This tutorial follows an 82-residue minibinder designed against a SnoaL-like domain-containing protein from Phaeodactylibacter. Every structure and outcome below is computed by a prediction model, not measured in a laboratory.

Target sequence: MKYILHLILLSWLTACQTPWLPSKAAERQIIQTLKDETRYFCERNLSKWAAQWAHVSYASKMYGGDTDFVVFSGWEAIRQHTVDHIREHPEPIEVPEVEVDYHIEYFGKTAWVFYTKKIPQGLAREARFMVQEKGVWKIARMQTIYLITDLSHAKGYDN

Starting binder sequence: MSQEEREALLASAAVAFVEKKGTASAVTRAYKAAVPASFSEEEKEEALRRVKKSLREPFKKEGVDPDVFIENLAKLVAFIPH

Computed backbone of the complex, before any changes:
Amino acid sequence: MKYILHLILLSWLTACQTPWLPSKAAERQIIQTLKDETRYFCERNLSKWAAQWAHVSYASKMYGGDTDFVVFSGWEAIRQHTVDHIREHPEPIEVPEVEVDYHIEYFGKTAWVFYTKKIPQGLAREARFMVQEKGVWKIARMQTIYLITDLSHAKGYDN
Amino acid sequence: MSQEEREALLASAAVAFVEKKGTASAVTRAYKAAVPASFSEEEKEEALRRVKKSLREPFKKEGVDPDVFIENLAKLVAFIPH
């Protein structure tokens, strides 16, 4: 009787600590996927950029600021929009050097990632929905709000 | 809308932004309309030269260099939608 109750309590403690805590490897891979997606976009490398996304019908991309928002629903719409943007702006651009404090919330084989990026022209507040496909973390949703406050100062990251 | 009108709208949006009476969204939309992707590099440079010229006087009051402003705006437009 006594030992059965202790085993149940130990099981609860183990369950709270082990099954719900993701590995540091998952965190590193998620961050790497996000960094790679931005880098390949800036390099105008469509195929490697696309590889960072889950190619699913429920994927979505929203971005904007102030009073304007643009939404693309489904992977094909996201892909075509990116193709069009690269066609209109074919020259590779520098990846903004930013330090980002990623906040990750895990829900099984999915995660929400929240952070604010400083860019030379202001801030980008981003939310990314990540899914694990065949052991690889991919982006399925993007929500980005740009707060642009400075077009008047010289190049470089201002803090 | 004529090219001259598109350039005037960009200049107006730019002035409103530096005066804190307008939005970055308005400026980026006006930039894309005044400097469409179909322009050659020469056409782009001409359009932007005319816009910068019209910004010189109103930007003086705000202490803003039109060359710096347009360079930052072009970089922003090339980075968004990311």

Q: How does the starting design sit on the target?

A: Helix 4 and the tail after it supply much of the modelled interface. V68, F69, N72 and L76 run along the target's Q121, I148 and L151–A154, while F79, I80, P81 and H82 reach a region that includes the target's E37, T38, F41, Y63 and Y146. F17 in helix 1 meets the target's I148, T149 and L151. At the start of helix 2, S25 and R29 face the target's loop at G65–D68, where R29 forms a salt bridge with D68. This is the first incumbent.

Q: Round 1 combines S25N, E41K and F79Y. S25 hydrogen-bonds to the backbone of the target's G65 and touches D68; E41, in helix 3, has no lasting contact; F79, in helix 4, lies against the target's C42, I93, P96 and Y146. How does the trio fare?

A: It comes out ahead in the prediction and becomes the incumbent. Y79 still rests on I93 and P96, adds I119, and hydrogen-bonds to K117. N25 keeps the G65 bond, and its backbone now bonds to D66. Tyrosine probably suits this spot because it stays aromatic while offering a polar group to K117, though the round cannot credit any one substitution.

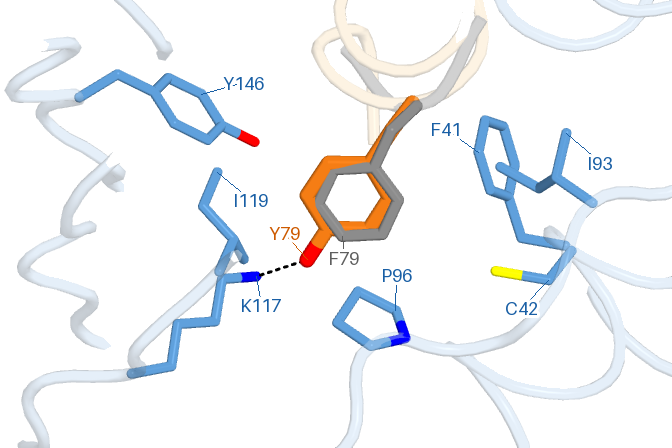
F79Y, with the old side chain in gray, the new one in orange and target residues in blue, including I93, P96, K117 and I119. The close-ups each come from a single predicted structure, whose polar contacts are dashed; some don't hold up in repeat predictions, and the text doesn't count them.

Q: Round 2 tries L76W and Y79D, both in helix 4. L76 sits on the target's Q121 and I148; Y79 has the contacts just described. What happens?

A: The pair falls far behind in the prediction, so the incumbent stays. The model gives no trustworthy placement, leaving no new contacts to read. One plausible reason is that aspartate puts a charge where an aromatic ring had met I93, P96 and I119. The wider tryptophan may also contribute.

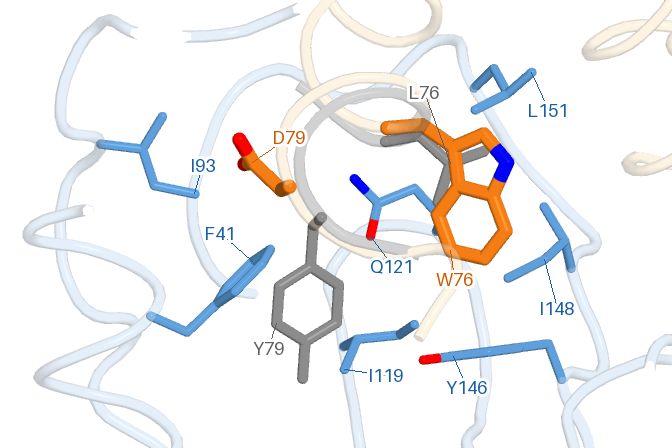
Y79D and L76W, with target residues including I93, I119, Q121 and I148.

Q: Round 3 brings T23R and A78D. T23, in the loop before helix 2, touches the target's D66. A78, in helix 4, uses its backbone to hydrogen-bond with the target's R44 and H85. Does added charge help?

A: No: the variant underperforms in silico by a wide margin, and the incumbent holds. R23 covers D66 and T67, and D78 gains a hydrogen bond to H89. However, the backbone link to R44 disappears, and Y79 no longer touches I119. Perhaps a charged side chain is a poor neighbor for I93, which D78 now contacts.

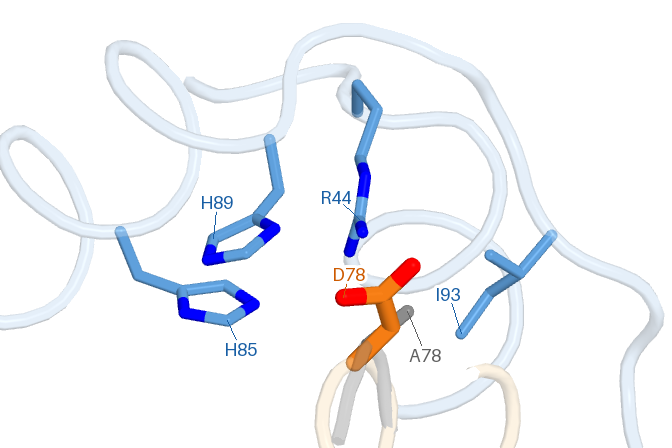
A78D beside the target's R44, H85, H89 and I93.

Q: Round 4 joins K20R, N25F and K75V. K20, in a loop, just reaches the target's T149; K75, in helix 4, grazes Q121. N25 hydrogen-bonds to the backbone of G65, bonds to D66 through its own backbone, and lies against D66. Can phenylalanine replace it?

A: Not in this company. The variant comes out far behind in the prediction, and the incumbent is unchanged. Its pose is too uncertain to interpret. A likely factor is that phenylalanine's side chain cannot make asparagine's hydrogen bond, but the other two substitutions remain possible contributors.

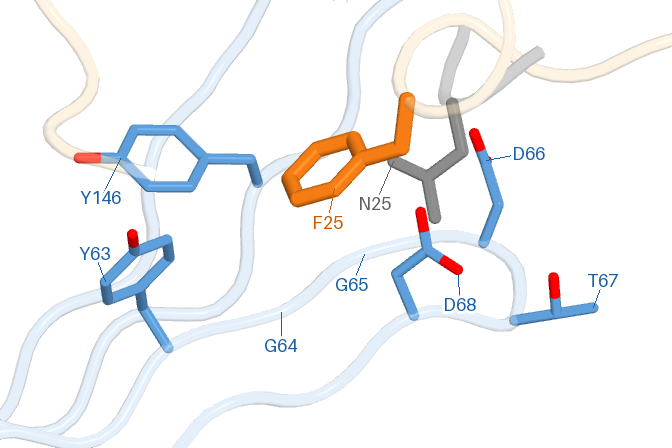
N25F near the target's loop residues G65, D66, T67 and D68.

Q: Round 5 pairs V77A with P81G. V77, in helix 4, brushes the target's H85 and H89. P81, in the tail loop, touches H85 and makes a backbone hydrogen bond to K61. Which way does this go?

A: It underperforms in silico by a large margin, so the incumbent remains. Yet G81 keeps the K61 bond and adds another backbone bond to Y146, while A77 still skims both histidines. N25 loses its backbone bond to D66. These contacts do not clearly explain so large a drop.

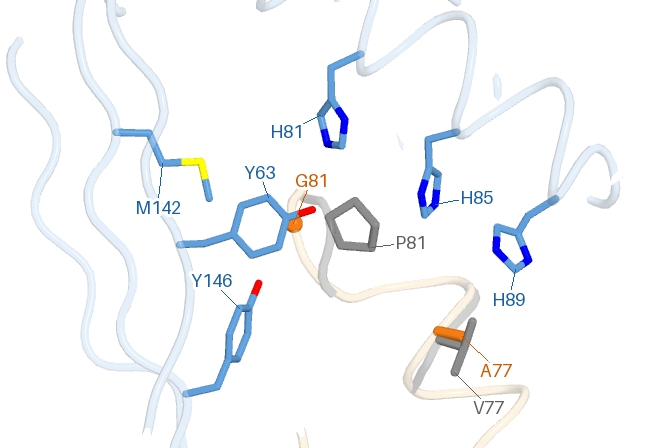
P81G and V77A, with target residues including Y63, H85, H89 and Y146.

Q: Round 6 makes F17Y and H82R. F17 covers the target's I148, T149 and L151 from helix 1. H82, in the tail, hydrogen-bonds to E37 and T38, lies against T38 and F41, and bonds to Y146 through its backbone. Would a full positive charge serve better at 82?

A: The prediction puts this variant far behind, and the incumbent keeps its place. R82 does form salt bridges with E37 and E126, but it also sits near the like-charged K117 and R128. Y17 touches only L151. Repulsion may offset the new salt bridges, while the lost contacts at 17 could matter too.

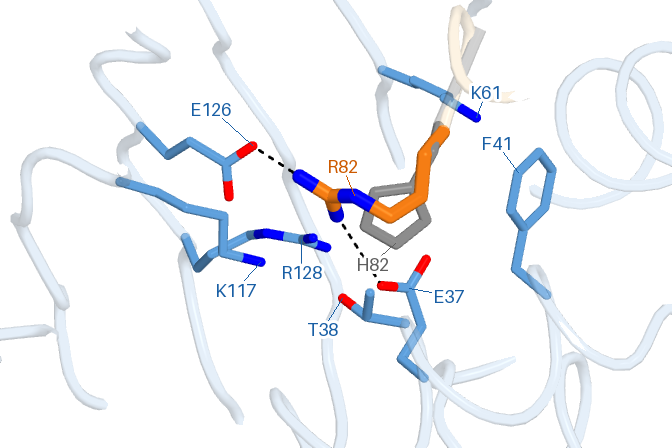
H82R among the target's E37, E126, K117 and R128.

Q: Round 7 applies V64I, A74R and P81G. V64, in a loop, rests on the target's S152; A74, in helix 4, has no steady contact. P81 has the same contacts as in round 5. How does glycine fare with these partners?

A: The trio outperforms the incumbent in silico and replaces it. I64 stays on S152, R74 lightly reaches E91 and I93, and G81 again bonds through its backbone to K61 and Y146. N25 gives up G65 but gains hydrogen bonding to the backbones of D66 and D68. Opposite charge may favor R74 near E91. Since round 5 also contained P81G, glycine is evidently tolerable here; V77A becomes a suspect there, not a proven culprit.

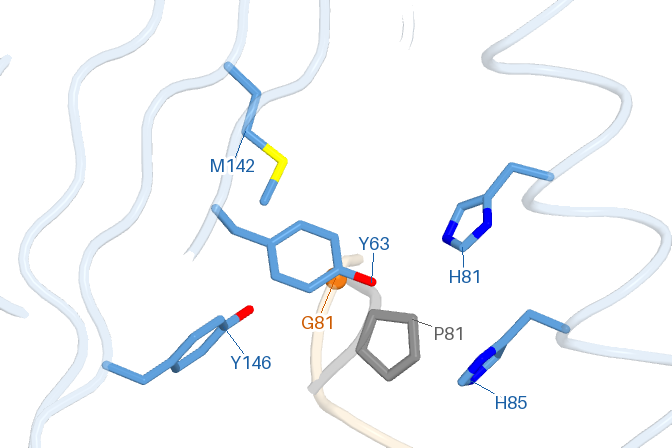
P81G beside target residues Y63, H85 and Y146.

Q: Round 8 changes F17A, F69I and I80T. F17 and F69, in helices 1 and 4, both lie on the target's L151. I80, in the tail loop, touches Y63, T67 and Y146. How much can these side chains shrink?

A: This combination lands far behind in the prediction, leaving the incumbent in place. No dependable pose emerges. Losing apolar bulk at several contact points is a reasonable explanation, although the individual costs cannot be separated.

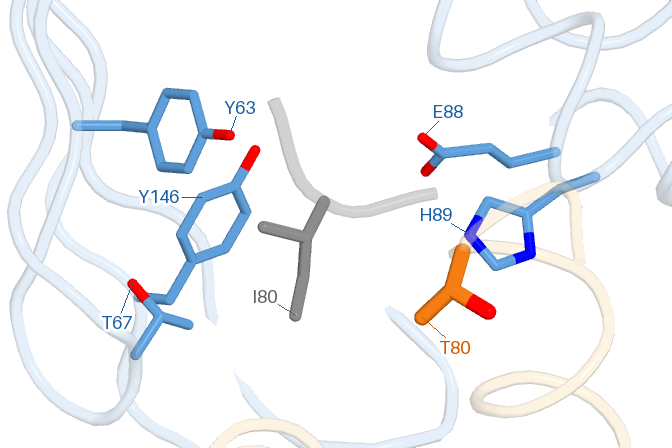
I80T laid onto the earlier design's pose, with the target's Y63, T67 and Y146 nearby.

Q: Round 9 uses small swaps: I64T, A78S and G81A. I64 covers the target's S152; A78 bonds through its backbone to R44 and H85 and touches I93; G81 makes backbone bonds to K61 and Y146. Are such modest substitutions harmless?

A: Together they are not: the variant underperforms the incumbent by a wide margin in silico, so nothing carries forward. The pose is again unreliable, so there are no contacts to show which swap matters. Small size alone does not make a substitution safe.

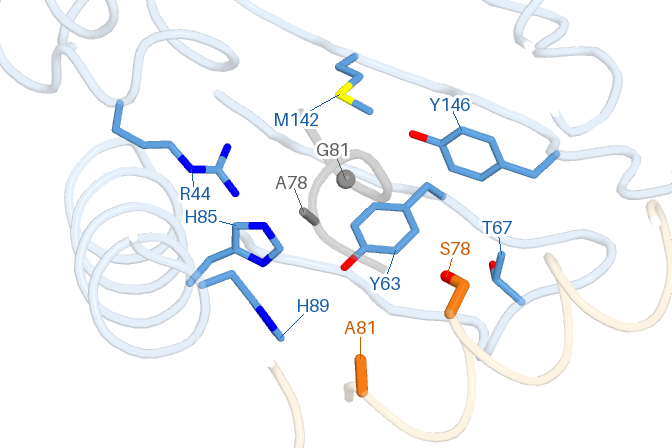
A78S and G81A laid onto the earlier design's pose, with target residues including R44, H85 and Y146.

Q: Round 10 tests N25K, K41Y and G81W. N25 contacts the target's D66, T67 and D68, with hydrogen bonds to D66 and D68. K41, in helix 3, barely reaches E91. G81 holds K61 and Y146 through its backbone. Can larger side chains add grip?

A: The variant comes out far behind in the prediction, and the incumbent survives. K25 gains a salt bridge with D68, and W81 covers Y63 and Y146. But G81's two backbone bonds are replaced by one to the target's H81, and Y41 has no steady contact. The tryptophan's bulk may disturb the tail, so extra contact does not guarantee a better prediction.

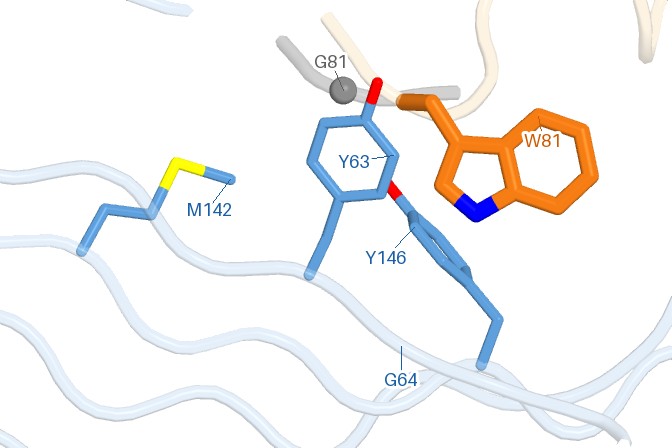
G81W near the target's Y63, G64, M142 and Y146.

Q: Round 11 introduces A24K, I80R and H82Q. A24, in helix 2, lies against the target's I148; I80 touches Y63, T67 and Y146. H82 hydrogen-bonds to T38, covers T38 and F41, and bonds to K61 through its backbone. What do these polar replacements do?

A: They underperform in silico by a large margin, and the incumbent stands. The model cannot place the variant with confidence. Putting charged lysine where alanine met apolar I148 is one likely problem; I80R and H82Q may add others.

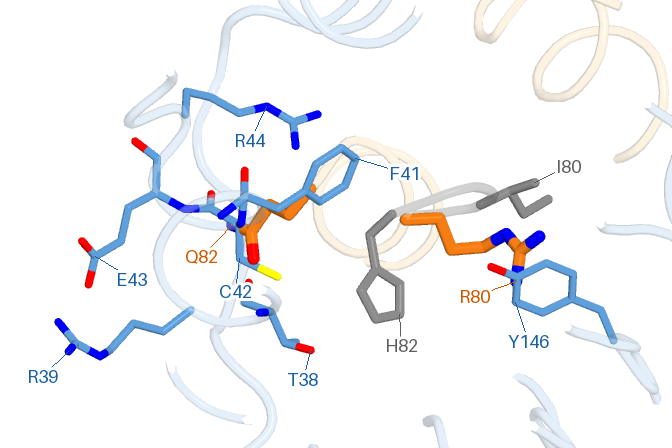
H82Q and I80R laid onto the earlier design's pose, with target residues including T38, F41 and Y146.

Q: Round 12 combines R29Q, K41F and R74Y. R29, in helix 2, makes a salt bridge with the target's D68. K41 grazes E91, while R74 lightly touches E91 and I93. Is positive charge needed at these sites?

A: The variant comes out behind in the prediction, a plain loss rather than a large one, and the incumbent stays. Q29 and F41 have no lasting contact, and Y74 only skims E91. Loss of the R29–D68 salt bridge is the clearest likely cost, though N25 also loses some of its bonding.

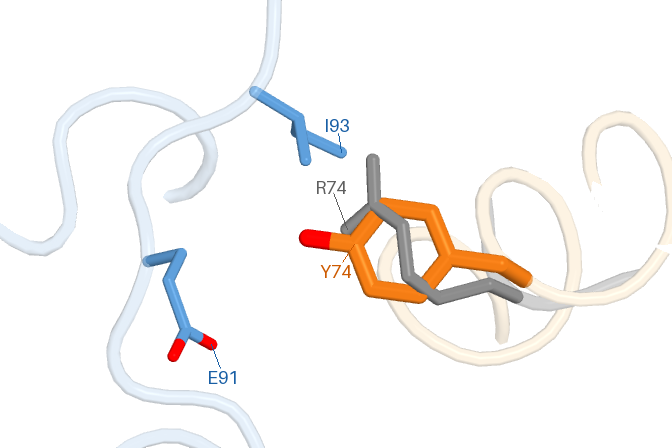
R74Y beside the target's E91 and I93.

Q: Round 13 makes T28I and K41R. T28, in helix 2, has no steady contact, and K41 just reaches the target's E91. Can changes at the edge matter?

A: They outperform the incumbent in silico and are carried forward. I28 now grazes D66 and T67, while R41 keeps a light touch on E91. Both substitutions leave only faint contacts, so the interface offers little explanation for the gain.

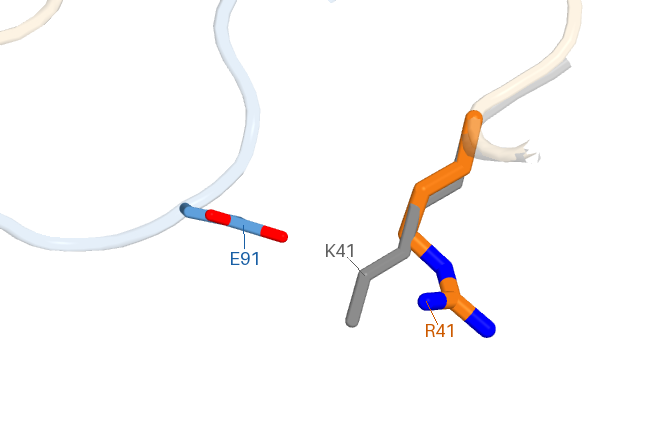
K41R beside the target's E91.

Q: Round 14 tries I64T, V68Y and F69L. I64 rests on the target's S152, while V68 and F69, in helix 4, touch H153 and L151 respectively. Does this reshaping hold?

A: Far from it: the prediction places the variant well behind, and the incumbent remains. Y68 reaches H153 and A154, and L69 still meets L151, but T64 only skims S152. N25 also loses several contacts with D66, T67 and D68. Reduced apolar bulk at 64 and 69 may contribute, but the distant changes at N25 lack a clear cause.

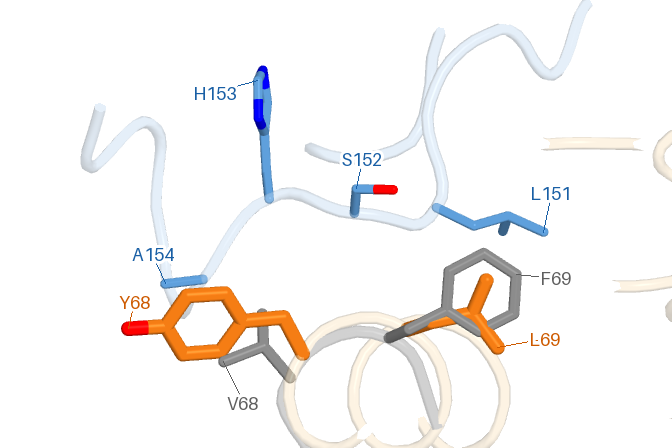
V68Y and F69L near the target's L151, S152, H153 and A154.

Q: Round 15 uses N25S, R41K and I64V. N25 holds D66 and D68 through hydrogen bonds and touches T67; R41 lightly meets E91; I64 covers S152. All three substitutions restore residues carried by earlier incumbents. Do they work in this setting?

A: The variant underperforms in silico by a wide margin, so the incumbent is kept. S25 bonds only to D66, K41 loses its faint contact, and V64 still meets S152. Y79 and H82 also lose hydrogen bonds to K117. Serine's shorter side chain may explain the lost reach to D68, but not every distant change.

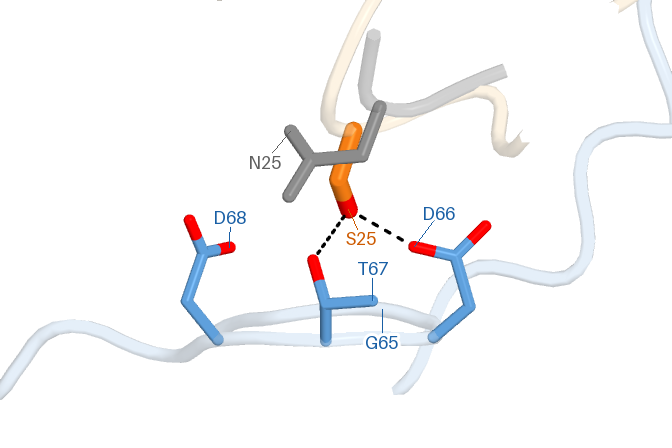
N25S near the target's G65, D66, T67 and D68.

Q: Which design finishes as the overall best?

A: It is the incumbent from round 13, carrying S25N, T28I, E41R, V64I, A74R, F79Y and P81G. It comes out far ahead of the starting design in the prediction.

Final binder sequence: MSQEEREALLASAAVAFVEKKGTANAVIRAYKAAVPASFSREEKEEALRRVKKSLREPFKKEGIDPDVFIENLRKLVAYIGH

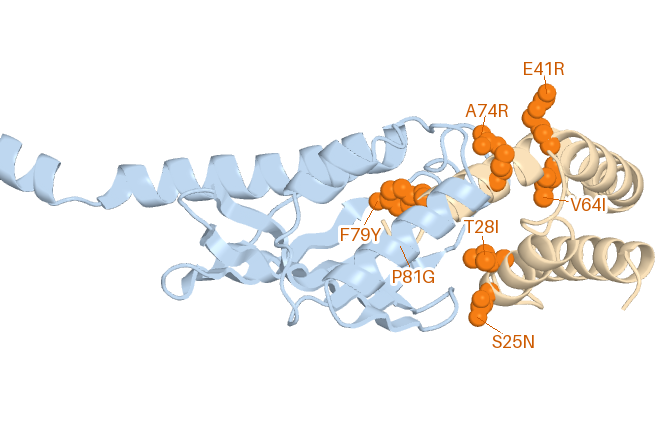
The whole final complex, with the target in pale blue, the binder in pale orange and side chains that differ from the start as orange spheres.

Q: What does this target want from a binder?

A: The predictions favor apolar side chains at F17, I64, F69, L76 and I80, facing the target's T149, S152, L151, I148 and Y63–Y146 areas. At 79, they favor an aromatic ring with a polar group, able to meet I93 and P96 and bond to K117. N25 and R29 suit the D66–D68 loop through hydrogen bonding and charge. H82 combines a ring with polarity beside T38 and F41; neither arginine nor glutamine fares well there in its combination.

Alanine looks preferable at 24 and 78, and glycine at 81, where backbone bonds meet K61 and Y146. At the edge, arginine at 41 and 74 suits nearby E91, but its contacts are slight. The predictions advise against charge on the apolar patches, bulk at 81, and trading away N25's hydrogen bonds. Because every round mixes substitutions, these are leads to test one at a time, not settled rules.